# Designing a minibinder against SepF

The target is the cell division protein SepF.

Target sequence: MFNKIFSKKKEEEPKIEEFTEVPQEEEGKKVNIMIEKLEGLVDTDPIIKKVKEGNIVLAHIKNLRENNMEELKQSIGKIRTYTANMKGDVVGVGDEWLVVAPPSVEIKRN

Starting binder: SSLASDILEAINAILQNPGIPVEELKKFAYRLLKERGAEERRKELEKIIKKLEKDVKKAKSEDKRISKIMRFLPDVYKLIKEYQEEQAAKAQ

Predicted starting complex, target first:
Amino acid sequence: MFNKIFSKKKEEEPKIEEFTEVPQEEEGKKVNIMIEKLEGLVDTDPIIKKVKEGNIVLAHIKNLRENNMEELKQSIGKIRTYTANMKGDVVGVGDEWLVVAPPSVEIKRN
Amino acid sequence: SSLASDILEAINAILQNPGIPVEELKKFAYRLLKERGAEERRKELEKIIKKLEKDVKKAKSEDKRISKIMRFLPDVYKLIKEYQEEQAAKAQ
């Protein structure tokens, strides 16, 4: 089932001004967004590796969805398993994209 | 904050408000270009925005609209990232 991603008026409480001097950790961290095409099972290993390295991967799944739904299901299943093991997150966005995030970042869905 | 984190915030905004107007996405992109010192790439950004407007106008479902909006974000990220890398290479 495609994920109905929609904004809700924050359930996280808005009053966060009380923590105003929390240092941001910016030293030496290089988080990149990697844009990939997921066109078969062979593409899952590079995606998983990049997420393990701390990158956010935006995987375009349209071609695989249109050409081989069974292999798409297998590929997403594998990505989900490895990502869950590292406590990351995986979410579909629309009908063409998969967002794969390492544990260091949060995907906020409703 | 990093460029990647700004793009992630935009992804999260789309996830929380799938009906986000294209005008807000345009404002975000121009602001990001300015804040990252990449205004030299304004013409290239305008092409990306025109593609977004065209794709969204053609979208016949919410999922398709979100997919086209989602395509916009990596295009903007890549434009700015490539500019930053070019400037870093010149600075040595």

Every structure and binding outcome here comes from computational prediction, not from measurement.

## L33E

Q: What happens when Leu33, in the binder's second helix, becomes glutamate?

A: The variant ranks far worse than the starting design. Leu33 has no lasting contact with SepF, yet after the swap the binder cannot be placed reliably on the target. The leucine may help hold the binder's helices together, a job that a charged side chain would do poorly.

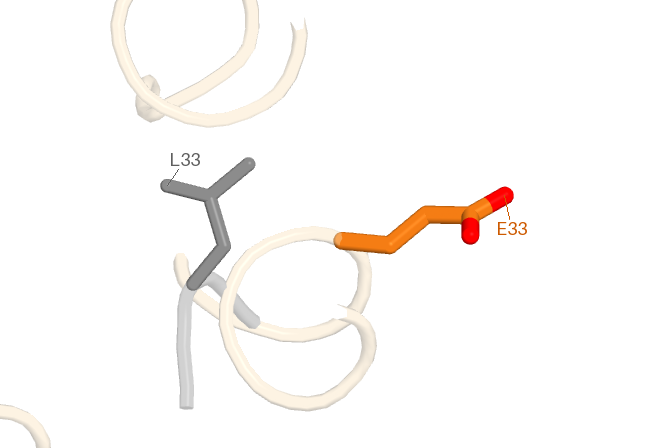
L33E laid onto the earlier pose, with the old side chain gray and the new one orange; target residues, blue in close-ups, are too distant to appear. Throughout, dashed lines are the polar contacts of just the one model drawn; some don't hold up in repeat predictions, and the text doesn't count them.

## P18V and K81S

Q: How does the binder fare with valine for Pro18, in a loop, and serine for Lys81, in helix 4?

A: It ranks worse, so the starting design stays. Lys81 hydrogen-bonds to the target's Asn32, whereas the much shorter serine only grazes target Lys30. The binder shifts, and its Ala4 loses contact with target Asn32 and Ile33. Position 18 has no regular partner on SepF in either form, which makes the lost hydrogen bond a plausible cause, though replacing a loop proline could also matter.

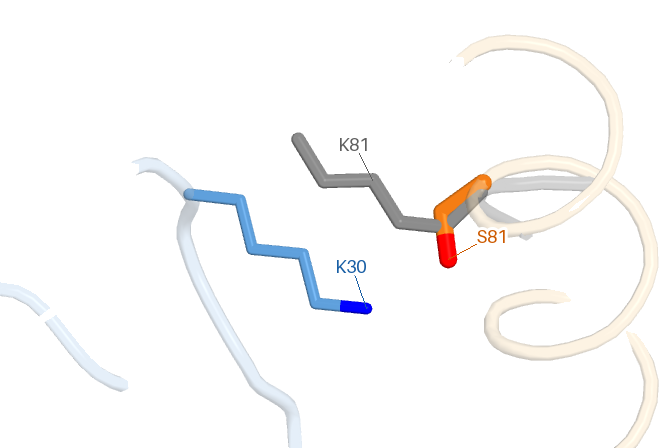
K81S beside target Lys30, with the old binder laid onto the new pose.

## Q16L and M70L

Q: What if leucine replaces both Gln16 in binder helix 1 and Met70 in helix 4?

A: Predicted binding is far worse, and no dependable pose emerges. Gln16 only brushes the target's Ile5 and Lys108, but Met70 nestles against its Leu58, Val93 and Trp97. Leucine is also hydrophobic, but its branched shape may not fit where flexible methionine does. With two swaps at once, the blame remains uncertain.

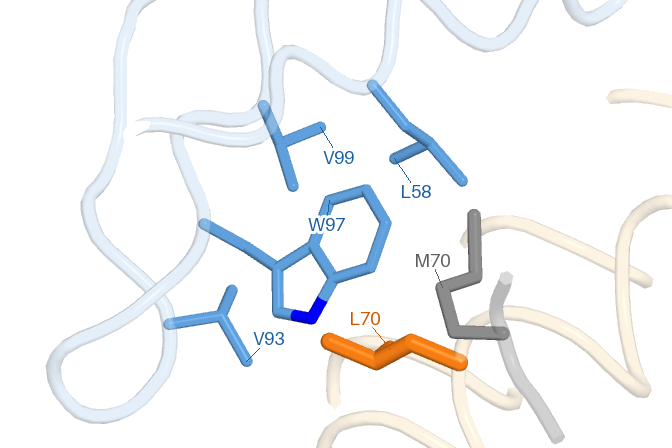
M70L with target Leu58, Val93, Trp97 and Val99.

## A10G and E24D

Q: What comes of shortening the binder's Ala10, in helix 1, and Glu24, in helix 2?

A: This variant ranks better and becomes the best design so far. Neither position keeps up contact with SepF, before or after. Elsewhere, binder Gln16 now rests against target Lys108. A small adjustment of the helices might be responsible, but the contacts do not show why the pair helps or which swap matters.

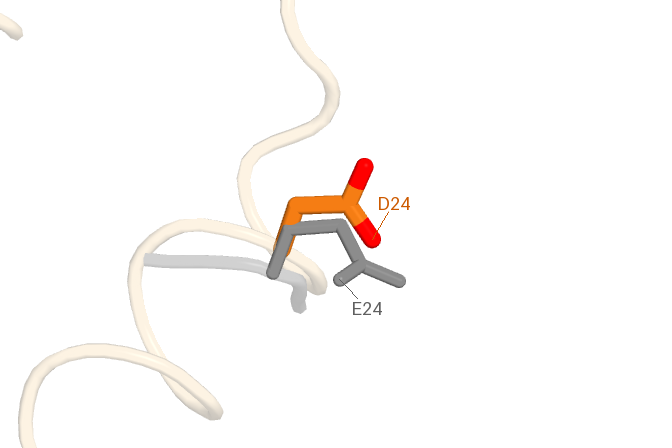
E24D, with no target residue near enough to draw.

## S67N

Q: How does asparagine compare with Ser67 in binder helix 4?

A: The two rank about the same, and serine stays. Ser67 hydrogen-bonds to the backbone of target Asp95 and Glu96 and to the Asp95 side chain, while its own backbone bonds to target Trp97. Asparagine keeps all of this and adds a bond to Glu96 as the pose shifts. Both polar side chains seem to suit this target loop, and the extra bond brings no net gain.

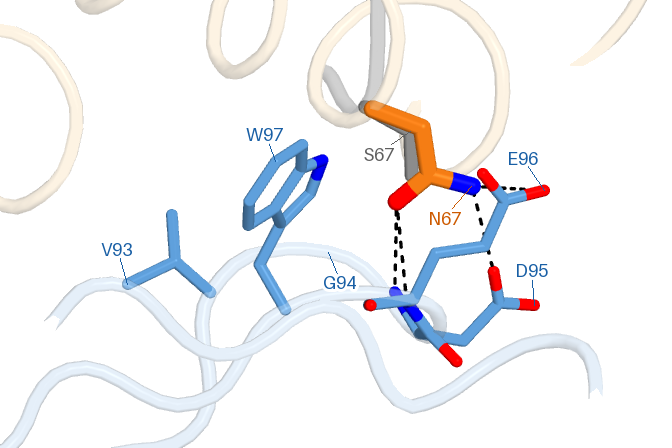
S67N with target Val93, Gly94, Asp95, Glu96 and Trp97, the old binder laid onto the new pose.

## R71E

Q: What does reversing the charge of Arg71, in binder helix 4, do?

A: The variant is predicted to bind better, and R71E is carried forward. Both side chains lie against the target's Trp97. Glutamate also sits close to target Glu96, a meeting of like charges that would normally be unfavorable, and binder Ile20 picks up a contact with target Phe2. The swap is clearly responsible for the gain, but its local contacts do not explain it.

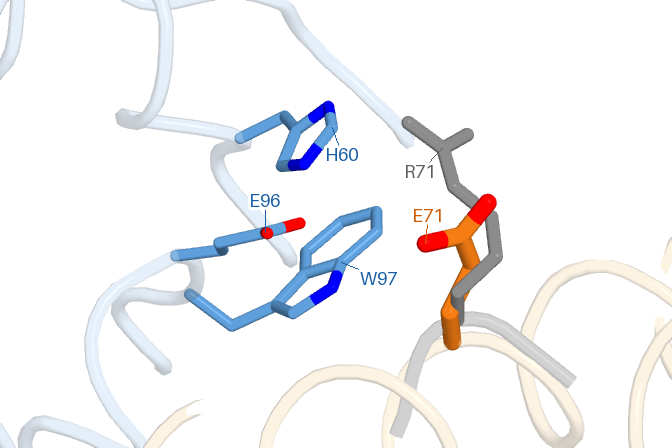
R71E with target His60, Glu96 and Trp97.

## R31K

Q: Does it matter whether position 31, in binder helix 2, is arginine or lysine?

A: The ranking hardly moves, so arginine remains. Arg31 has no settled contact with SepF, while lysine reaches the target's Met1, as does binder Glu35. The positive charge is conserved, and touching the very end of a chain, often a mobile spot, may be worth little.

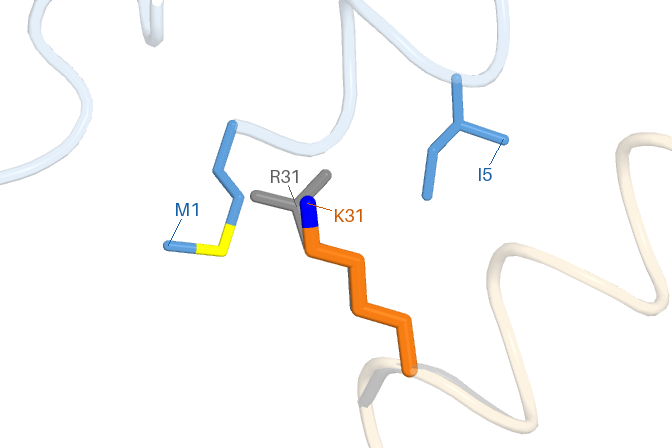
R31K with target Met1 and Ile5, the old binder laid onto the new pose.

## L33E and E35K

Q: What if L33E is paired with lysine in place of Glu35, also in binder helix 2?

A: The pair ranks far worse than the best design so far. Neither original residue holds on to SepF, yet the variant has no trustworthy placement. L33E did the same alone, so the simplest reading is that E35K fails to make up for the loss of a structural leucine.

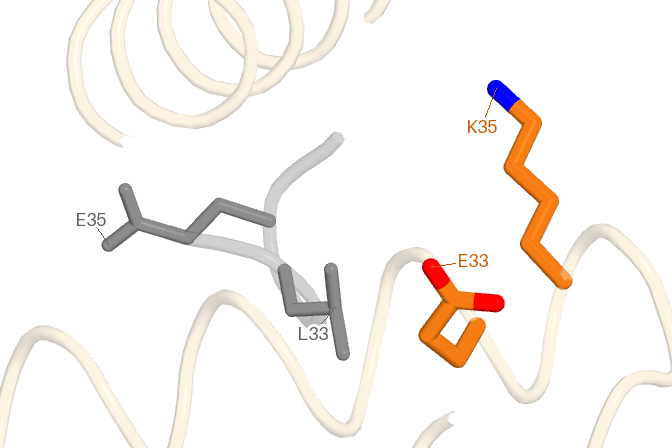
E35K and L33E laid onto the earlier pose, with no target residue close enough to show.

## L15R and K68Y

Q: How do arginine for Leu15, in binder helix 1, and tyrosine for Lys68, in helix 4, work out?

A: They are predicted to bind worse and are dropped. Arginine keeps leucine's contacts with target Val91 and Val93 and adds a hydrogen bond to the backbone of target Lys108. Tyrosine gives up the salt bridge from Lys68 to target Glu96. The pose shifts, and binder Lys64 loses its bridge to target Asp95. The cost could come from weaker charge pairing, from a charge beside two valines, or both.

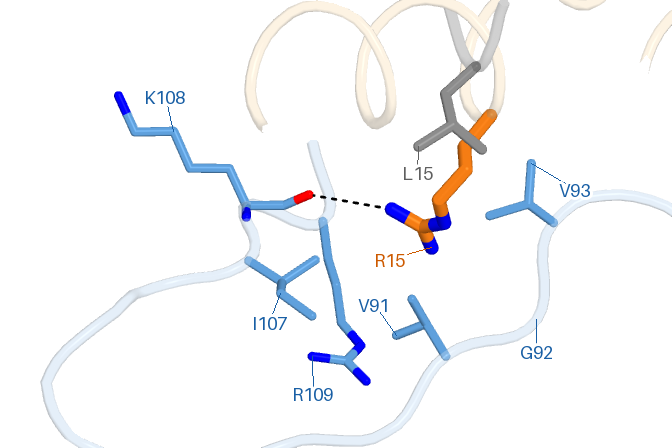
L15R with target Val91, Gly92, Val93, Ile107, Lys108 and Arg109.

## E9L and N12E

Q: What follows when Glu9 becomes leucine and Asn12 becomes glutamate in binder helix 1?

A: The variant ranks far worse, with no convincing bound arrangement. Glu9 only skims the target's Phe6, but Asn12 hydrogen-bonds to the backbone of target Glu106 and Lys108 and lies against Ile107 and Lys108. Glutamate is longer and lacks asparagine's hydrogen bond donor, so it may match this backbone poorly. A contribution from E9L cannot be excluded.

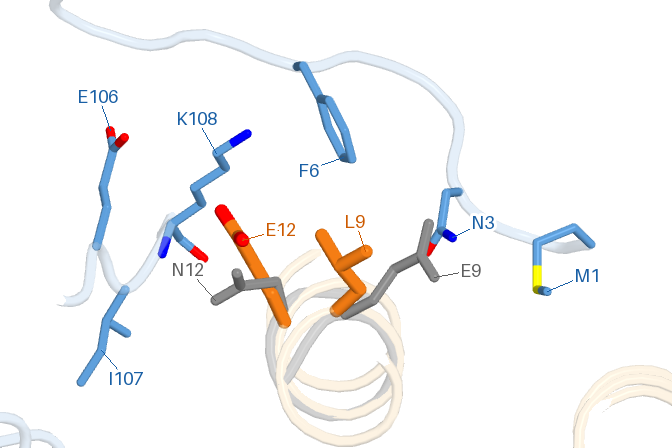
N12E and E9L laid onto the earlier pose, with target Met1, Asn3, Phe6, Glu106, Ile107 and Lys108.

## I66A and E71L

Q: What is the effect of alanine for Ile66 and leucine for Glu71, both in binder helix 4?

A: Predicted binding is far worse. Ile66 leans on target Val93 and Gly94, which alanine scarcely reaches, while leucine at 71 keeps the contact with target Trp97. The binder shifts, losing contacts between its Gln16 and target Lys108, its Lys68 and target Glu96, and its Pro74 and target Trp97. Either swap, or their combination, could be behind the decline.

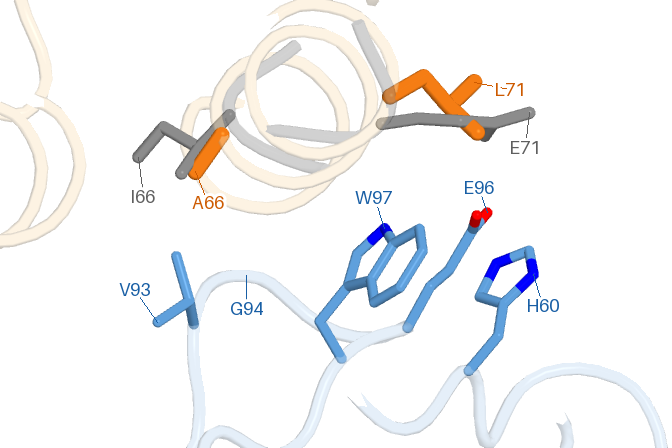
E71L and I66A with target His60, Val93, Gly94, Glu96 and Trp97.

## A4E and E71R

Q: What if Ala4, in binder helix 1, becomes glutamate while position 71 returns to arginine?

A: This ranks worse, so Ala4 and Glu71 stay. Glutamate at 4 retains alanine's contacts with target Asn32 and Ile33 and adds Val31. Arginine still meets target Trp97, but binder Lys78 loses touch with target Ile35. Undoing the helpful R71E swap may be enough to explain the result, which says little about A4E itself.

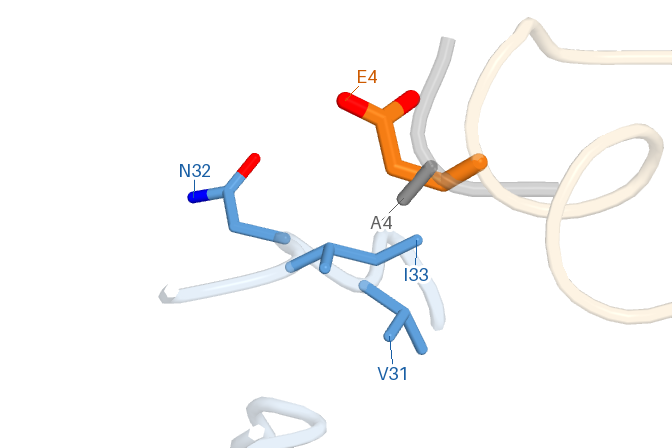
A4E with target Val31, Asn32 and Ile33.

## I66S and P74A

Q: How does binder helix 4 respond to serine for Ile66 and alanine for Pro74?

A: The variant ranks better and takes over as the best design so far. Serine makes only glancing contact with target Val93 and Gly94. Alanine keeps proline's contact with target Ile35 but not Leu58 or Trp97. Meanwhile, binder Ile14 meets Val93 and binder Asp63 meets Gly94, perhaps covering for the missing isoleucine.

Proline disrupts a helix's backbone hydrogen bonding, so alanine may give a more regular helix. That is an inference, since neither swap is tested alone. The result also suggests that lost bulk at 66 does not by itself explain the preceding I66A and E71L outcome.

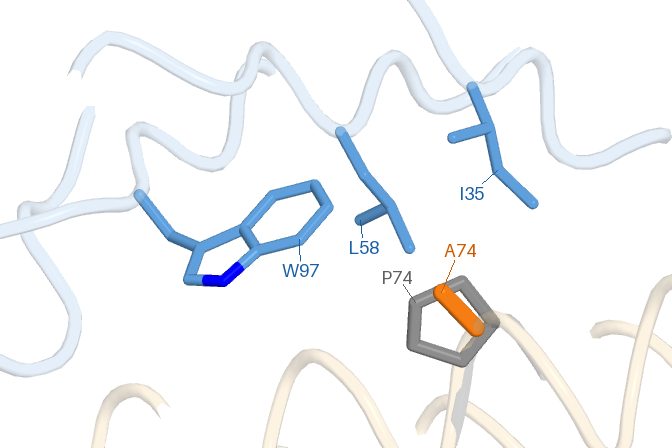
P74A with target Ile35, Leu58 and Trp97.

## N12D and K81Q

Q: What changes with aspartate for Asn12, in binder helix 1, and glutamine for Lys81, in helix 4?

A: Predicted binding is about the same, and neither swap is kept. Like asparagine, aspartate touches target Lys108 and hydrogen-bonds to its backbone. Set beside the N12E variant, this hints that length matters more than charge here. Glutamine loses the hydrogen bond to target Asn32, so that bond looks dispensable in this setting.

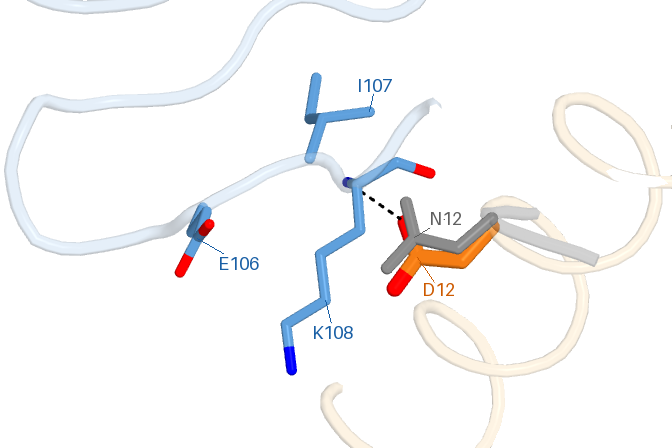
N12D with target Glu106, Ile107 and Lys108.

## D63E

Q: What does lengthening Asp63, in binder helix 4, to glutamate do?

A: The variant ranks level with the best design so far, which keeps aspartate. Both side chains sit against target Gly94 and Asp95, and glutamate brings its negative charge near that of Asp95. The extra reach finds no new partner, and any repulsion appears to cost little.

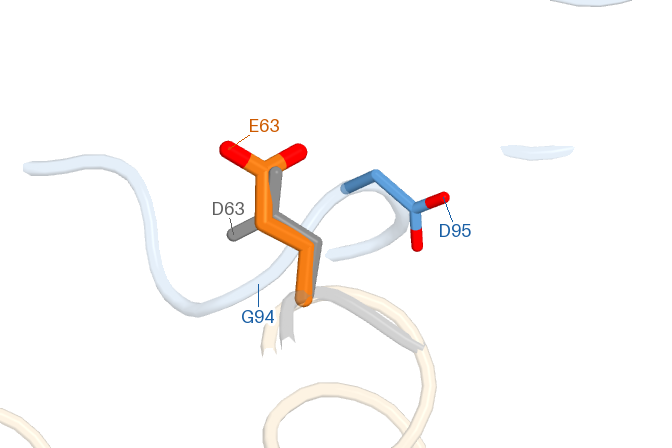
D63E with target Gly94 and Asp95, the old binder laid onto the new pose.

## L15K and Y77E

Q: How does the binder do with lysine for Leu15, in helix 1, and glutamate for Tyr77, in helix 4?

A: It is predicted to bind far worse. Lysine still lies along target Val91 and Val93 and adds a hydrogen bond to the Gly92 backbone. Glutamate still touches target Ile33 but loses tyrosine's bond to that residue's backbone. Each swap places a charge against hydrophobic side chains, where shedding water is probably costly, though their shares cannot be separated.

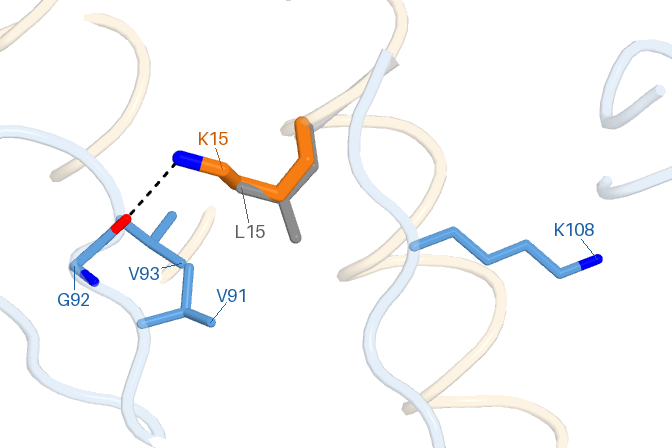
L15K with target Val91, Gly92, Val93 and Lys108, the old binder laid onto the new pose.

## L8I

Q: How does isoleucine compare with Leu8 in binder helix 1?

A: It ranks much the same, so leucine stays. Both fit against the target's Ile56 and Val105, and isoleucine also reaches its Ile107. This hydrophobic patch seems to accept either branching pattern.

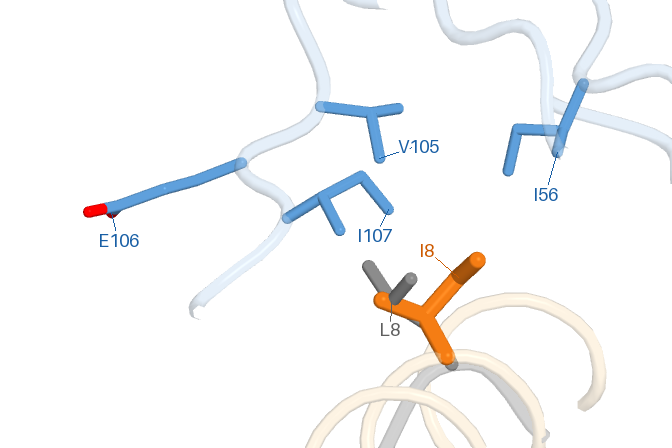
L8I with target Ile56, Val105, Glu106 and Ile107, the old binder laid onto the new pose.

## S67D

Q: What happens when Ser67, in binder helix 4, becomes aspartate?

A: Predicted binding is essentially unchanged, and serine is retained. Aspartate preserves the hydrogen bonds to the backbone of target Asp95 and Glu96, along with the bond to Trp97. It loses the bond to the Asp95 side chain and brings a like charge near both acids. The backbone bonds, shared by serine, asparagine and aspartate, may be what counts most here.

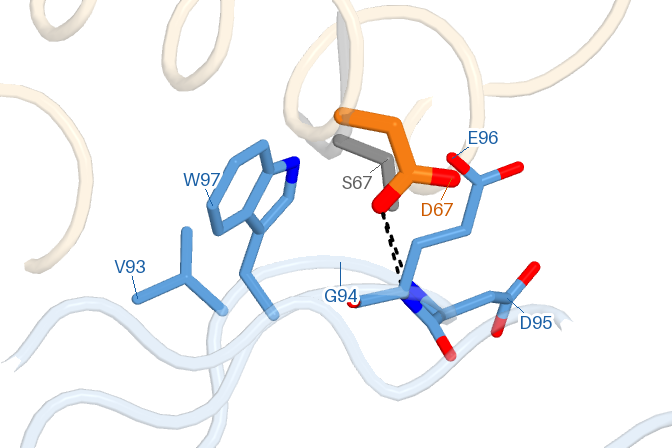
S67D with target Val93, Gly94, Asp95, Glu96 and Trp97.

## E82S

Q: What does serine do in place of Glu82, in binder helix 4?

A: The variant ranks about the same and is not adopted. Neither side chain engages SepF consistently, as would be expected of a position outside the interface. Binder Ile11 regains a contact with target Leu58, to no evident benefit.

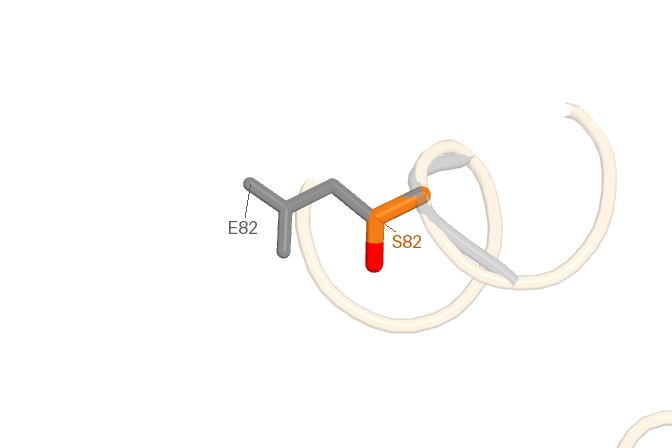
E82S, with the old binder laid onto the new pose and no target residue within drawing range.

## The final design

The best design overall carries A10G, E24D, I66S, R71E and P74A. It ranks far better than the start, and its interface is predicted with confidence.

Final binder: SSLASDILEGINAILQNPGIPVEDLKKFAYRLLKERGAEERRKELEKIIKKLEKDVKKAKSEDKRSSKIMEFLADVYKLIKEYQEEQAAKAQ

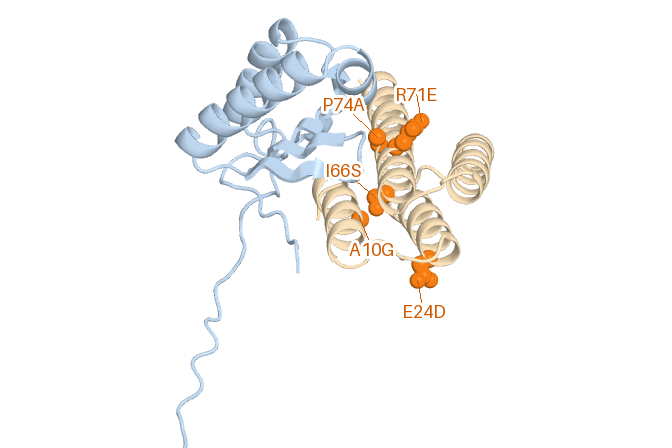
The whole final complex, with SepF pale blue, the binder pale orange and the side chains that differ from the start as orange spheres.

## What SepF wants from a binder

The predictions favor two helices that lay hydrophobic side chains across SepF's strands. On binder helix 1, Ala4 and Ile7 meet target Ile33, leucine or isoleucine at 8 covers target Ile56 and Val105, and Ile14 and Leu15 cover the area around target Val93. On helix 4, Met70 sits against target Leu58, Val93 and Trp97, Ala74 and Lys78 meet target Ile35, and Tyr77 both touches target Ile33 and bonds to its backbone.

At the target's loops, they favor short polar side chains that bond to backbone: asparagine or aspartate at binder position 12, and serine, asparagine or aspartate at 67. Binder Gln16 adds a bond to the backbone of target Lys108, and binder Lys64 pairs with target Asp95 and Glu96. At binder position 71, glutamate is preferred to arginine despite the acidic surroundings. A10G with E24D, and I66S with P74A, are supported only as pairs.

The clearest thing to avoid is glutamate at binder position 33, even though it lies outside the interface. Charges at 15 and 77, glutamate at 12, leucine at 70, and I66A with E71L also appear in variants predicted to bind worse, though that evidence comes entirely from paired swaps.